# Design review: a minibinder against glucose 1-dehydrogenase

A lone tyrosine marks the site on bacterial glucose 1-dehydrogenase [NAD(P)(+)] where an 81-residue minibinder placed its C-terminal tail. All structures and outcomes described here were computed, and none was measured in an assay.

Target sequence: MRRLSGKVALITGAGNGLGAATAKLLAEEGAKVIATDIAYESVEKIVEEINKLSKESAIALKHDVSSKKEWLTVVEEGVKTFGPITVLVNNAGILATTKYDQLTYEKWQKAMDINAWGQFVGMQTVIPHMKEAGVGSIINVASIAAVNSSGGLTAYTASKGAVDAMSRAAAVELGEFNIRVNAVVPGTIQTQMLEEAFPTKEIKEASIASQPLKRMGRPIDVAHLVAYLASDESYFTSGTSQLIDGALNVDASSSAAKLT

Starting binder: MSKETKEEISRLVAAIATDPKNADKYIKKLKAAMKEDGQEALRAVFQYIFMVGDKQIDFDAAFDFAEENGLSSDVEFRNPH

The two are predicted to dock like this:
Amino acid sequence: MRRLSGKVALITGAGNGLGAATAKLLAEEGAKVIATDIAYESVEKIVEEINKLSKESAIALKHDVSSKKEWLTVVEEGVKTFGPITVLVNNAGILATTKYDQLTYEKWQKAMDINAWGQFVGMQTVIPHMKEAGVGSIINVASIAAVNSSGGLTAYTASKGAVDAMSRAAAVELGEFNIRVNAVVPGTIQTQMLEEAFPTKEIKEASIASQPLKRMGRPIDVAHLVAYLASDESYFTSGTSQLIDGALNVDASSSAAKLT
Amino acid sequence: MSKETKEEISRLVAAIATDPKNADKYIKKLKAAMKEDGQEALRAVFQYIFMVGDKQIDFDAAFDFAEENGLSSDVEFRNPH
Repeated sequence: MRRLSGKVALITGAGNGLGAATAKLLAEEGAKVIATDIAYESVEKIVEEINKLSKESAIALKHDVSSKKEWLTVVEEGVKTFGPITVLVNNAGILATTKYDQLTYEKWQKAMDINAWGQFVGMQTVIPHMKEAGVGSIINVASIAAVNSSGGLTAYTASKGAVDAMSRAAAVELGEFNIRVNAVVPGTIQTQMLEEAFPTKEIKEASIASQPLKRMGRPIDVAHLVAYLASDESYFTSGTSQLIDGALNVDASSSAAKLT
Repeated sequence: MSKETKEEISRLVAAIATDPKNADKYIKKLKAAMKEDGQEALRAVFQYIFMVGDKQIDFDAAFDFAEENGLSSDVEFRNPH
């Protein structure tokens, strides 16, 4: 309850999945939450749920993260409502598939604009407020695809690799202002997107067969890591790339099957 | 697309992931199961492949199905985590 008391957190992509779980958890732990999403109705519902349990703890704003103008608007509104922003969770993004030889500039650029530029502009926009507060924590959601990819994911992987890389650069440059920057690298997370496909037990079992931890990740599992990184408990944690994937990506014993 | 068709596709993707030496057999059945539902079936296949996280499946069968049927292979998911 008290770990995030006094924090003001802006969370993008808060209308579903990890973003929604993070918004709820941070508010439950005492943060004021600026929850944003391009799907306004979805994030409005999340904020209503939050405010039922923690009165006046959140606001919902419509937000295209690729737009610098909209970043300025949502940050200004959030600061007006709750004061200086001290936590940024860059979670909004898209996953798109395209065969390698059919990937156009427009498709490549859309992934980069939303997933990478959008996170950079977000950091750029909140930094003056974190400097004013004398403290900041930026959490950038990358993906396991940035370090262990599949066919059909070239633009997505490139965009999430950029997120991982620019988090390190930002951590170095912003450290003098007491601003920490860390990337979170989720594996497969059991979200509403996946449950809408009505997965059978066979595919759920297949999803964990090569994973050392024999369970699917949940949005709340990743949200707990984000809460730690948002809190003062992580004061010496900056410039990291935090895998949270049930140890899938560090299992050398399964790598030989993947080389074929 | 019916729930029954979704479940059949789900089991076939799981079979490809867990028994890859027989993948050609399962891929043939998968393409047949997708035939009546086109783009909706393709979207479901990508969701199941994302759930498995299996790099050996990647998306070849789904891309082949899209090309063979004049469908868009571009499937997009907002906030995928």

That tyrosine, Tyr156, contacted the binder's last two residues. A short binder strand paired with the target's backbone at Leu95 and Thr97, while the binder's first and third helices met the target between Met193 and Met216. Each design was made from the current lead, the best sequence up to that point. Mutations always refer to the binder, and residues numbered above 81 always belong to the target.

## Design 1: M51Y/F63T

Binder Met51, in the third helix, lay against Leu194, Pro199 and Met216. Binder Phe63, in the fourth, covered Thr97, Thr98, Lys99 and Gly152. The M51Y/F63T variant had lower predicted affinity than the starting binder and was dropped.

Tyr51 reached Thr188 and Ser207 but left Pro199, and Thr63 kept only Lys99. Losing the broad ring at 63 may have been costly, although the bulkier residue at 51 could also have been responsible.

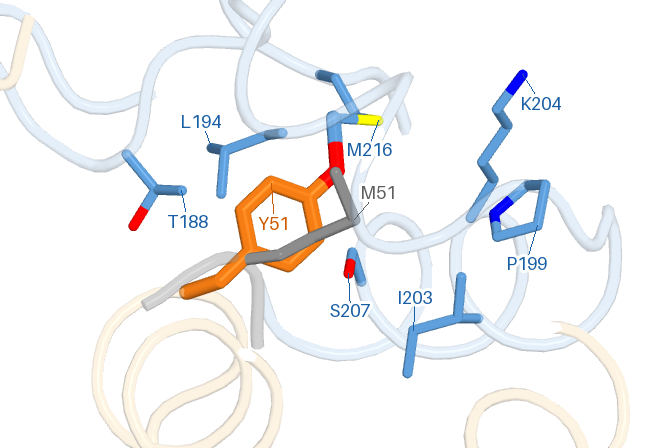
M51Y near target Thr188, Leu194, Pro199 and Met216, with the old side chain gray, the new one orange and target residues blue. These views use one predicted model apiece and draw its polar contacts as dashes; the text counts only contacts that most of the models share.

## Design 2: D54F

Binder Asp54 sat in a loop without steady target contact. Predicted affinity improved with D54F, and this design became the current lead.

Phe54 settled against Ser150 and Leu153, and neighbouring binder Lys55 gained a hydrogen bond to the backbone of Leu248. The likely benefit came from replacing an unused carboxylate with a nonpolar group able to cover Leu153.

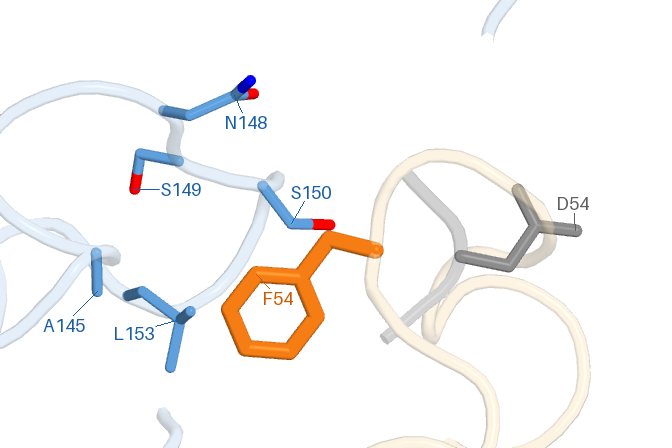
D54F near target Ala145, Ser150 and Leu153.

## Design 3: F50L/F54M

Binder Phe50, in the third helix, touched Leu95 and hydrogen-bonded through its backbone to Thr188, while Phe54 covered Ser150 and Leu153. The F50L/F54M change did not appreciably alter modelled affinity, so the current lead kept both phenylalanines.

Leu50 preserved the same contacts, and Met54 added Ala145 to the existing ones. Both positions appeared to accept a sizeable hydrophobic side chain without needing a ring.

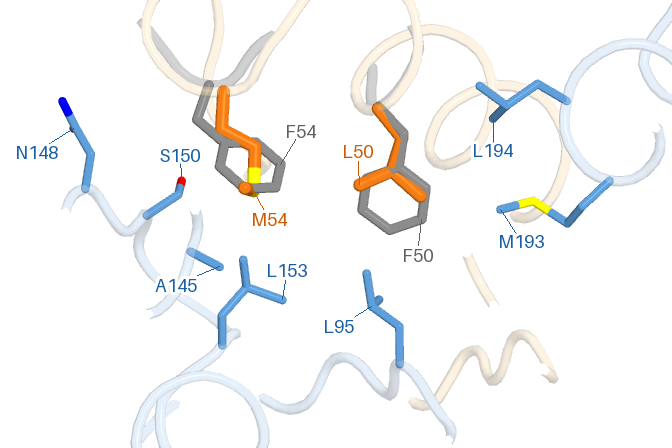
F54M and F50L near target Leu95, Ala145, Ser150 and Leu153.

## Design 4: F77L

Binder Phe77 paired its strand backbone with Leu95 and rested against Leu95 and Met193. The F77L variant showed lower computed affinity than the current lead and was set aside.

Leu77 retained the pairing and both partners, though binder Asn79 lost touch with target Gly13. The contacts explain little here, but leucine may have filled the space less completely than the ring.

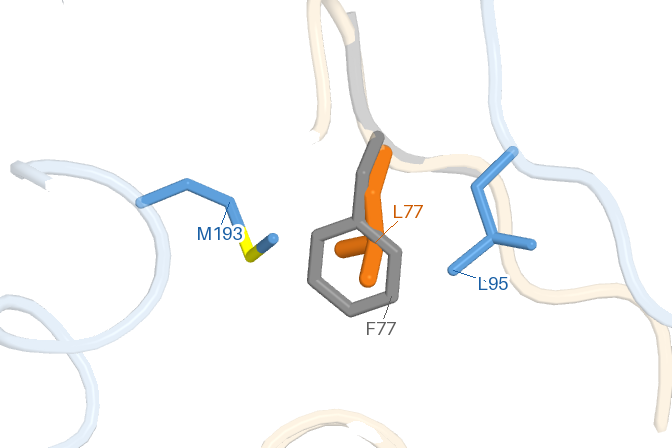
F77L beside target Leu95 and Met193.

## Design 5: Q56G/D74E

In the binder's loops, Gln56 touched Ser210, and Asp74 formed a hydrogen bond with Thr98 and a salt bridge with Lys107. Predicted affinity for Q56G/D74E was essentially unaltered, and neither mutation was carried forward.

Gly56 had no steady contact, and Glu74 kept the salt bridge without the Thr98 bond. Either acid seemed adequate opposite Lys107. The lost contacts may have been minor, or offset by new ones to Ala96 and Ala206.

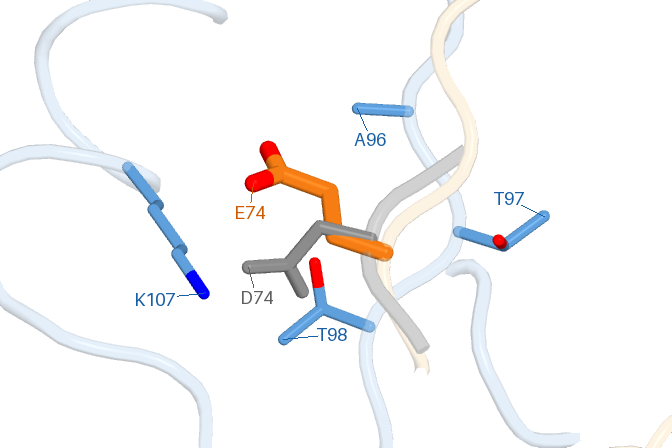
D74E near target Thr98 and Lys107.

## Design 6: S10L/E76S

Binder Ser10, in the first helix, hydrogen-bonded to the side chain and backbone of Thr200. On the binder's strand, Glu76 touched Ile94 and formed a salt bridge with Lys110. The S10L/E76S change sharply decreased predicted affinity and was rejected.

Leu10 met Ala197 instead, Ser76 reached only Ala96, and contacts shifted along the first helix. Leucine has no hydroxyl and serine has no charge, so either missing polar interaction, or both, could account for the loss.

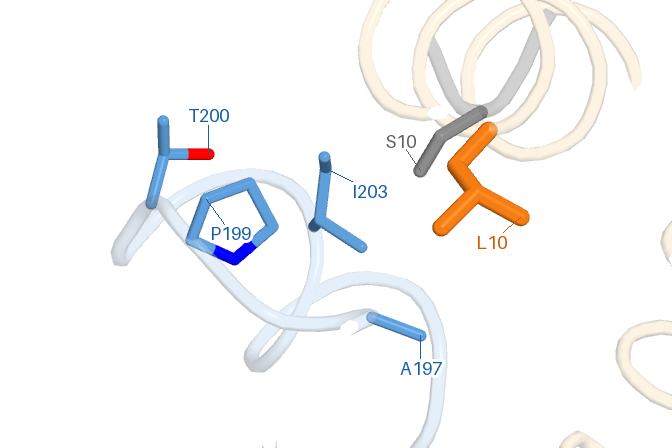
S10L near target Ala197, Pro199 and Thr200.

## Design 7: S72P/H81Y

Binder Ser72 was a loop residue with no steady partner. The binder's terminal His81 touched target Leu18, Ser143 and Pro186 and hydrogen-bonded to the backbone of Ala142. The S72P/H81Y variant had higher predicted affinity and became the current lead.

Tyr81 gave up the Ala142 bond but extended to Ile189 and hydrogen-bonded to Ser143 and the backbones of Pro186 and Gly187. The longer ring and its hydroxyl plausibly suited this partly polar pocket. Pro72 made no steady contact but may have stiffened its loop, so the credit could not be divided.

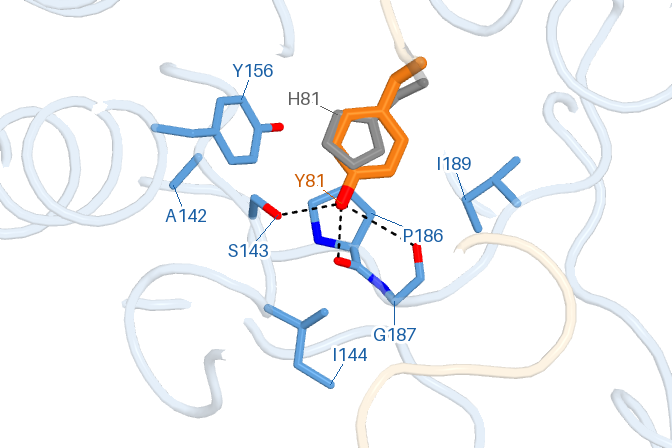
H81Y among target Ser143, Tyr156, Pro186, Gly187 and Ile189.

## Design 8: Q47L

Binder Gln47, in the third helix, hydrogen-bonded to Glu196 and the backbone of Met193 and touched Ala197. Modelled affinity was compromised by Q47L, and the current lead stood.

Leu47 lay against Met193 and Leu194 without either hydrogen bond, and binder Ser10 lost its bond to the Thr200 backbone. The added nonpolar contact apparently did not make up for the amide, which may have helped position this stretch of the target.

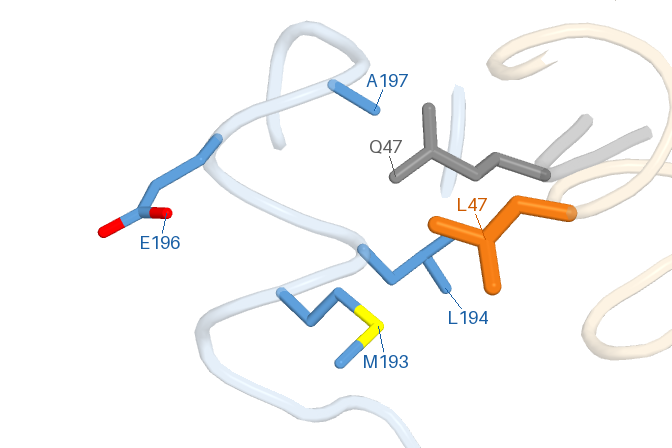
Q47L near target Met193, Leu194, Glu196 and Ala197.

## Design 9: M51L/P80K

Binder Met51 nestled among Leu194, Pro199, Ile203 and Met216, and Pro80 in the binder's tail touched Ile94 and Leu95. The M51L/P80K change greatly decreased computed affinity and was discarded.

Leu51 no longer reached Ile203 or Met216, while Lys80 exchanged Ile94 for Tyr156. Unbranched methionine may fit this hydrophobic patch better than leucine or tyrosine, but position 51 was never changed alone. Replacing a rigid proline with a flexible, charged residue could have mattered as much.

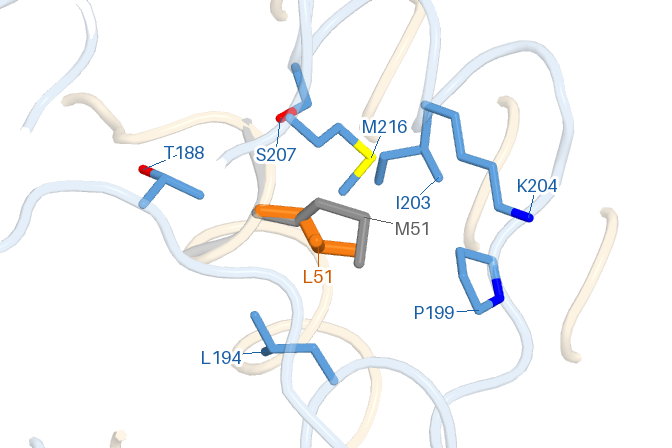
M51L among target Leu194, Pro199, Ile203 and Met216.

## Design 10: N79E

Asn79, in the binder's tail, hydrogen-bonded to target Asp37 and the backbone of Gly93. The N79E variant had lower predicted affinity than the current lead and was not kept.

Glu79 gained a hydrogen bond to Tyr156 and a salt bridge with Lys160, but lost the side-chain bonds to Asp37 and Gly93. Binder Pro80 also left Ile94. The new ion pair probably did not repay those losses and the cost of removing a charge from water.

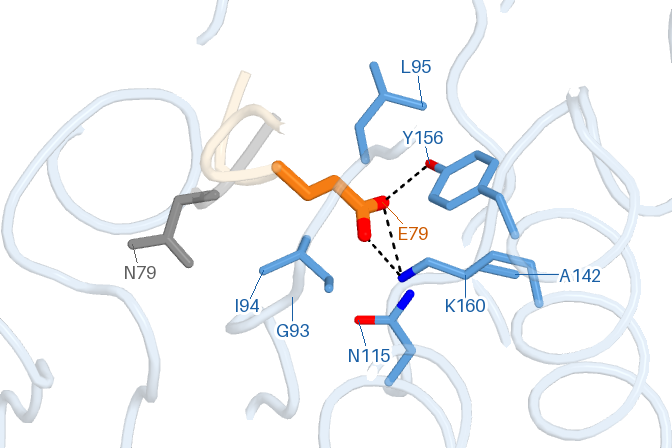
N79E near target Gly93, Tyr156 and Lys160.

## Design 11: R43N

Binder Arg43, in the third helix, had no steady target contact. Predicted affinity was compromised by R43N, so arginine stayed.

Asn43 had no partner either, and direct contacts do not explain the result. Elsewhere, binder Met51 lost Ile203, Glu76 lost Ala96 and Tyr81 lost its bond to Gly187. A less stable helix or weaker long-range attraction to Glu196 was a possible cause.

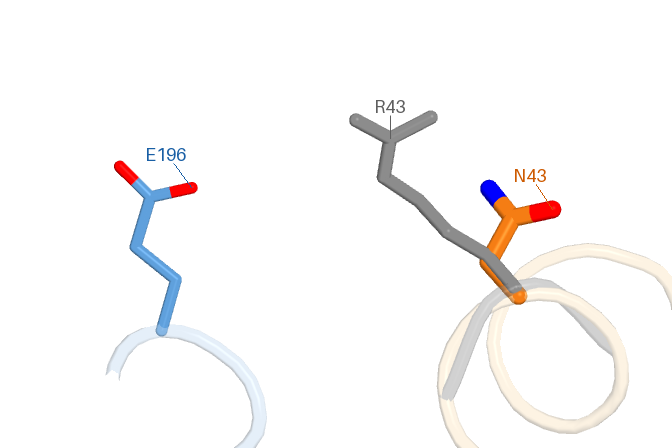
R43N with target Glu196.

## Design 12: F54E/Y81H

Binder Phe54 covered Ala145, Ser149, Ser150 and Leu153, while Tyr81 occupied the pocket around Ser143, Pro186 and Ile189. The F54E/Y81H change strongly decreased expected affinity and was rejected.

Glu54 touched only Ser150, and binder Lys55 lost Leu248. His81 bonded to Tyr156 and the Ala142 backbone but no longer reached Ile189. The result was consistent with a preference for nonpolar residues over acids at 54, although it did not isolate the contribution of tyrosine at 81.

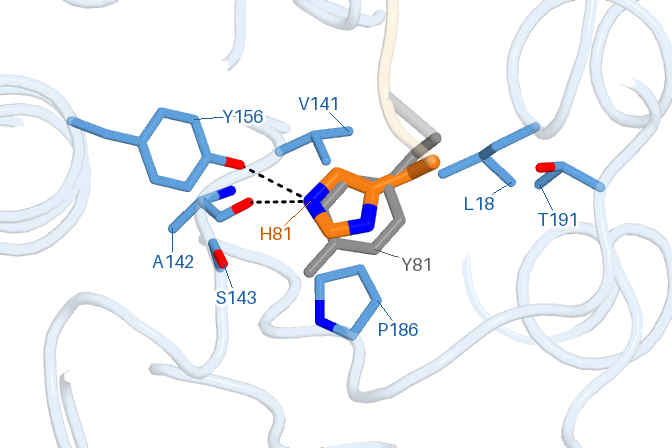
Y81H among target Leu18, Ala142, Ser143, Tyr156 and Pro186.

## Design 13: K55L/V75I

Binder Lys55 hydrogen-bonded from its loop to the backbones of Leu248 and Asp251, and binder Val75 paired with Thr97 along the strand. The K55L/V75I variant had far lower predicted affinity than the current lead and was dropped.

The binder could not be placed reliably, leaving its new contacts unknown. Leucine cannot make lysine's side-chain hydrogen bonds, and isoleucine may have crowded the strand, but both explanations remained conjecture.

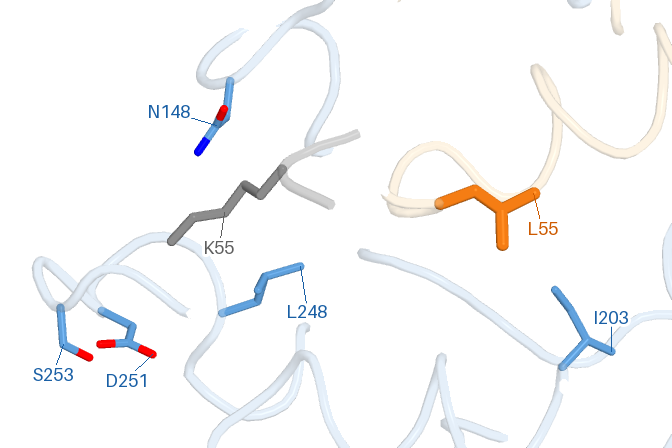
K55L laid onto the earlier design's pose, near target Asn148, Leu248 and Asp251.

## Design 14: V13N/Y48F

Binder Val13 and Tyr48, from the first and third helices, both touched Ile203. Tyr48 also met Pro199 and Ala197, hydrogen-bonding to the latter's backbone. Computed affinity for V13N/Y48F was severely compromised, and the current lead was retained.

No trustworthy bound arrangement emerged. A polar amide beside Ile203 may have disrupted hydrophobic packing, although its effect could not be separated from removal of the tyrosine hydroxyl.

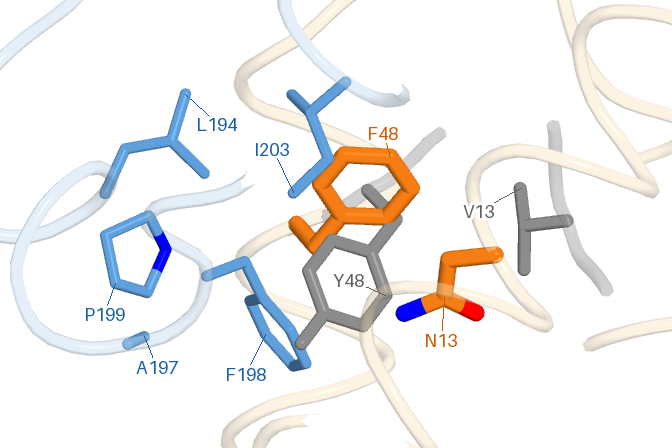
Y48F and V13N with target Ala197, Pro199 and Ile203.

## Design 15: K6I/F77M

Binder Lys6, in the first helix, leaned on Phe198, and binder Phe77 rested against Leu95 and Met193. The K6I/F77M change greatly decreased predicted affinity and was discarded.

The modelled complex was too uncertain to assign contacts. Taken with F77L, the result suggested that position 77 benefits from a ring, but the mutation at 6 may also have contributed.

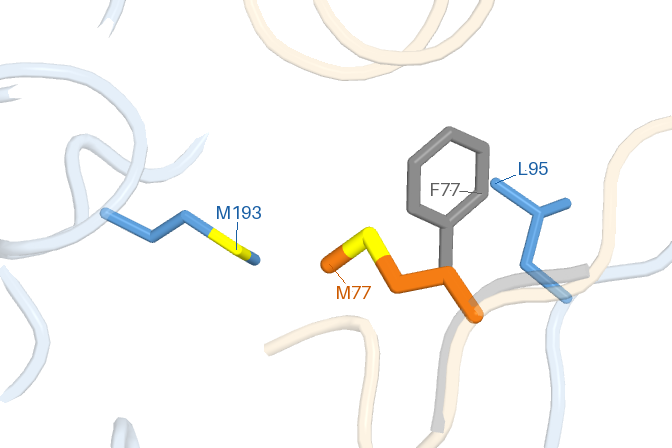
F77M with target Leu95 and Met193.

## Design 16: Y48L/F59M

Binder Tyr48 bonded to the Ala197 backbone and touched Pro199 and Ile203, while Phe59, in a binder loop, met Ser150 and Leu153. The Y48L/F59M variant had higher predicted affinity and became the current lead.

Leu48 fitted against Leu194 and Ile203, and Met59 spanned Thr97, Gly152 and Leu153. Binder Val52 and Gln56 gained contacts with Ala206, although binder Arg11 lost a salt bridge with Glu202. The tyrosine's hydrogen bond was evidently dispensable in this combination. One or both smaller side chains may have allowed a closer fit.

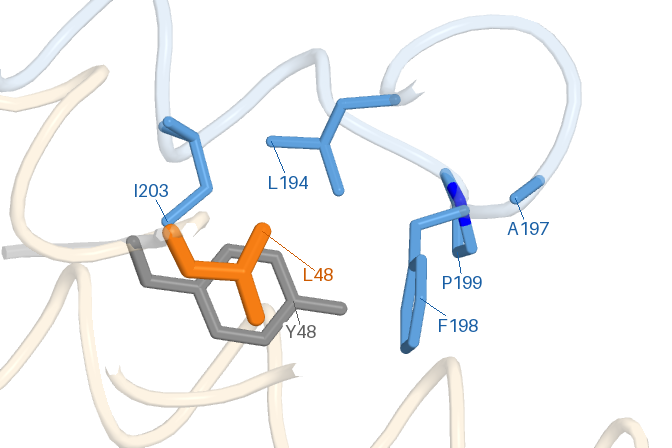
Y48L near target Leu194, Ala197, Pro199 and Ile203.

## Design 17: Q39E/N79E

Binder Gln39, in the third helix, had no steady partner, while binder Asn79 hydrogen-bonded to target Asn16, Asp37 and Gly93. Predicted affinity for Q39E/N79E was heavily compromised, and the design was rejected.

Glu39 remained without steady contact, and Glu79 again traded asparagine's side-chain bonds for Tyr156 and Lys160. That exchange probably hurt, as it had in design 10. The larger loss could have reflected either the extra charge at 39 or the changed lead.

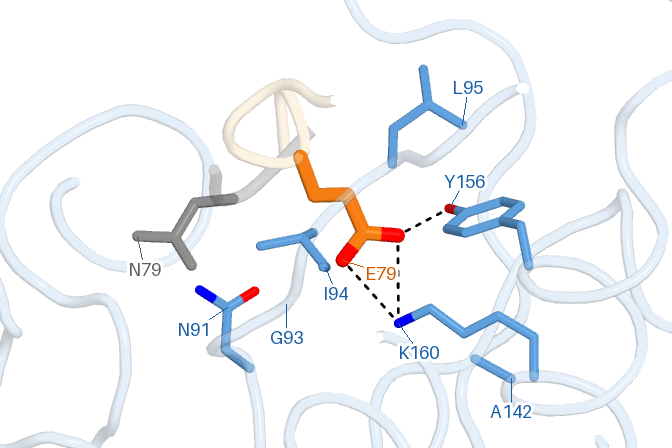
N79E near target Gly93, Ile94, Tyr156 and Lys160.

## The resulting binder

Design 16 was the best overall, carrying Y48L/D54F/F59M/S72P/H81Y. Its predicted binding was far better than that of the starting binder, and its interface was modelled with confidence.

Final sequence: MSKETKEEISRLVAAIATDPKNADKYIKKLKAAMKEDGQEALRAVFQLIFMVGFKQIDMDAAFDFAEENGLPSDVEFRNPY

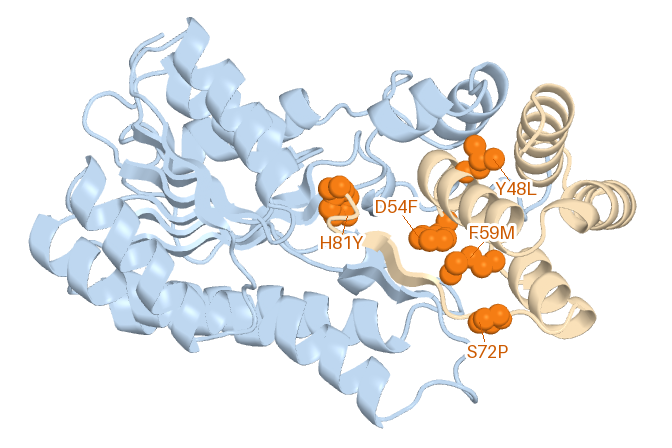
The final complex, with the target pale blue, the binder pale orange and side chains that differ from the start as orange spheres.

## What the target wants from a binder

The predictions favored a strand paired with target Leu95 and Thr97, carrying phenylalanine at binder position 77. Acids at 74 and 76 faced Lys107 and Lys110. In the tail, they favored neutral Asn79 for its hydrogen bonds. The best design followed it with Pro80 and Tyr81, though the tyrosine's gain was seen only together with Pro72.

Elsewhere, they favored hydrophobic side chains on two target patches. The clearest gain came from binder position 54 beside Leu153, where phenylalanine helped and methionine appeared to serve as well. Met59 joined that patch, while binder Val13, Leu48 and Met51 gathered around Ile203. Binder Gln47 and Arg43 were each preferred to the one replacement tried.

The predictions disfavored acids at 54 and 79, even when the latter gained a salt bridge, and leucine at 47 or 77. Designs that replaced binder Lys6, Ser10 or Lys55 with nonpolar residues, or Val13 with a polar one, also had far weaker predicted binding, though each carried a second mutation that may share the blame.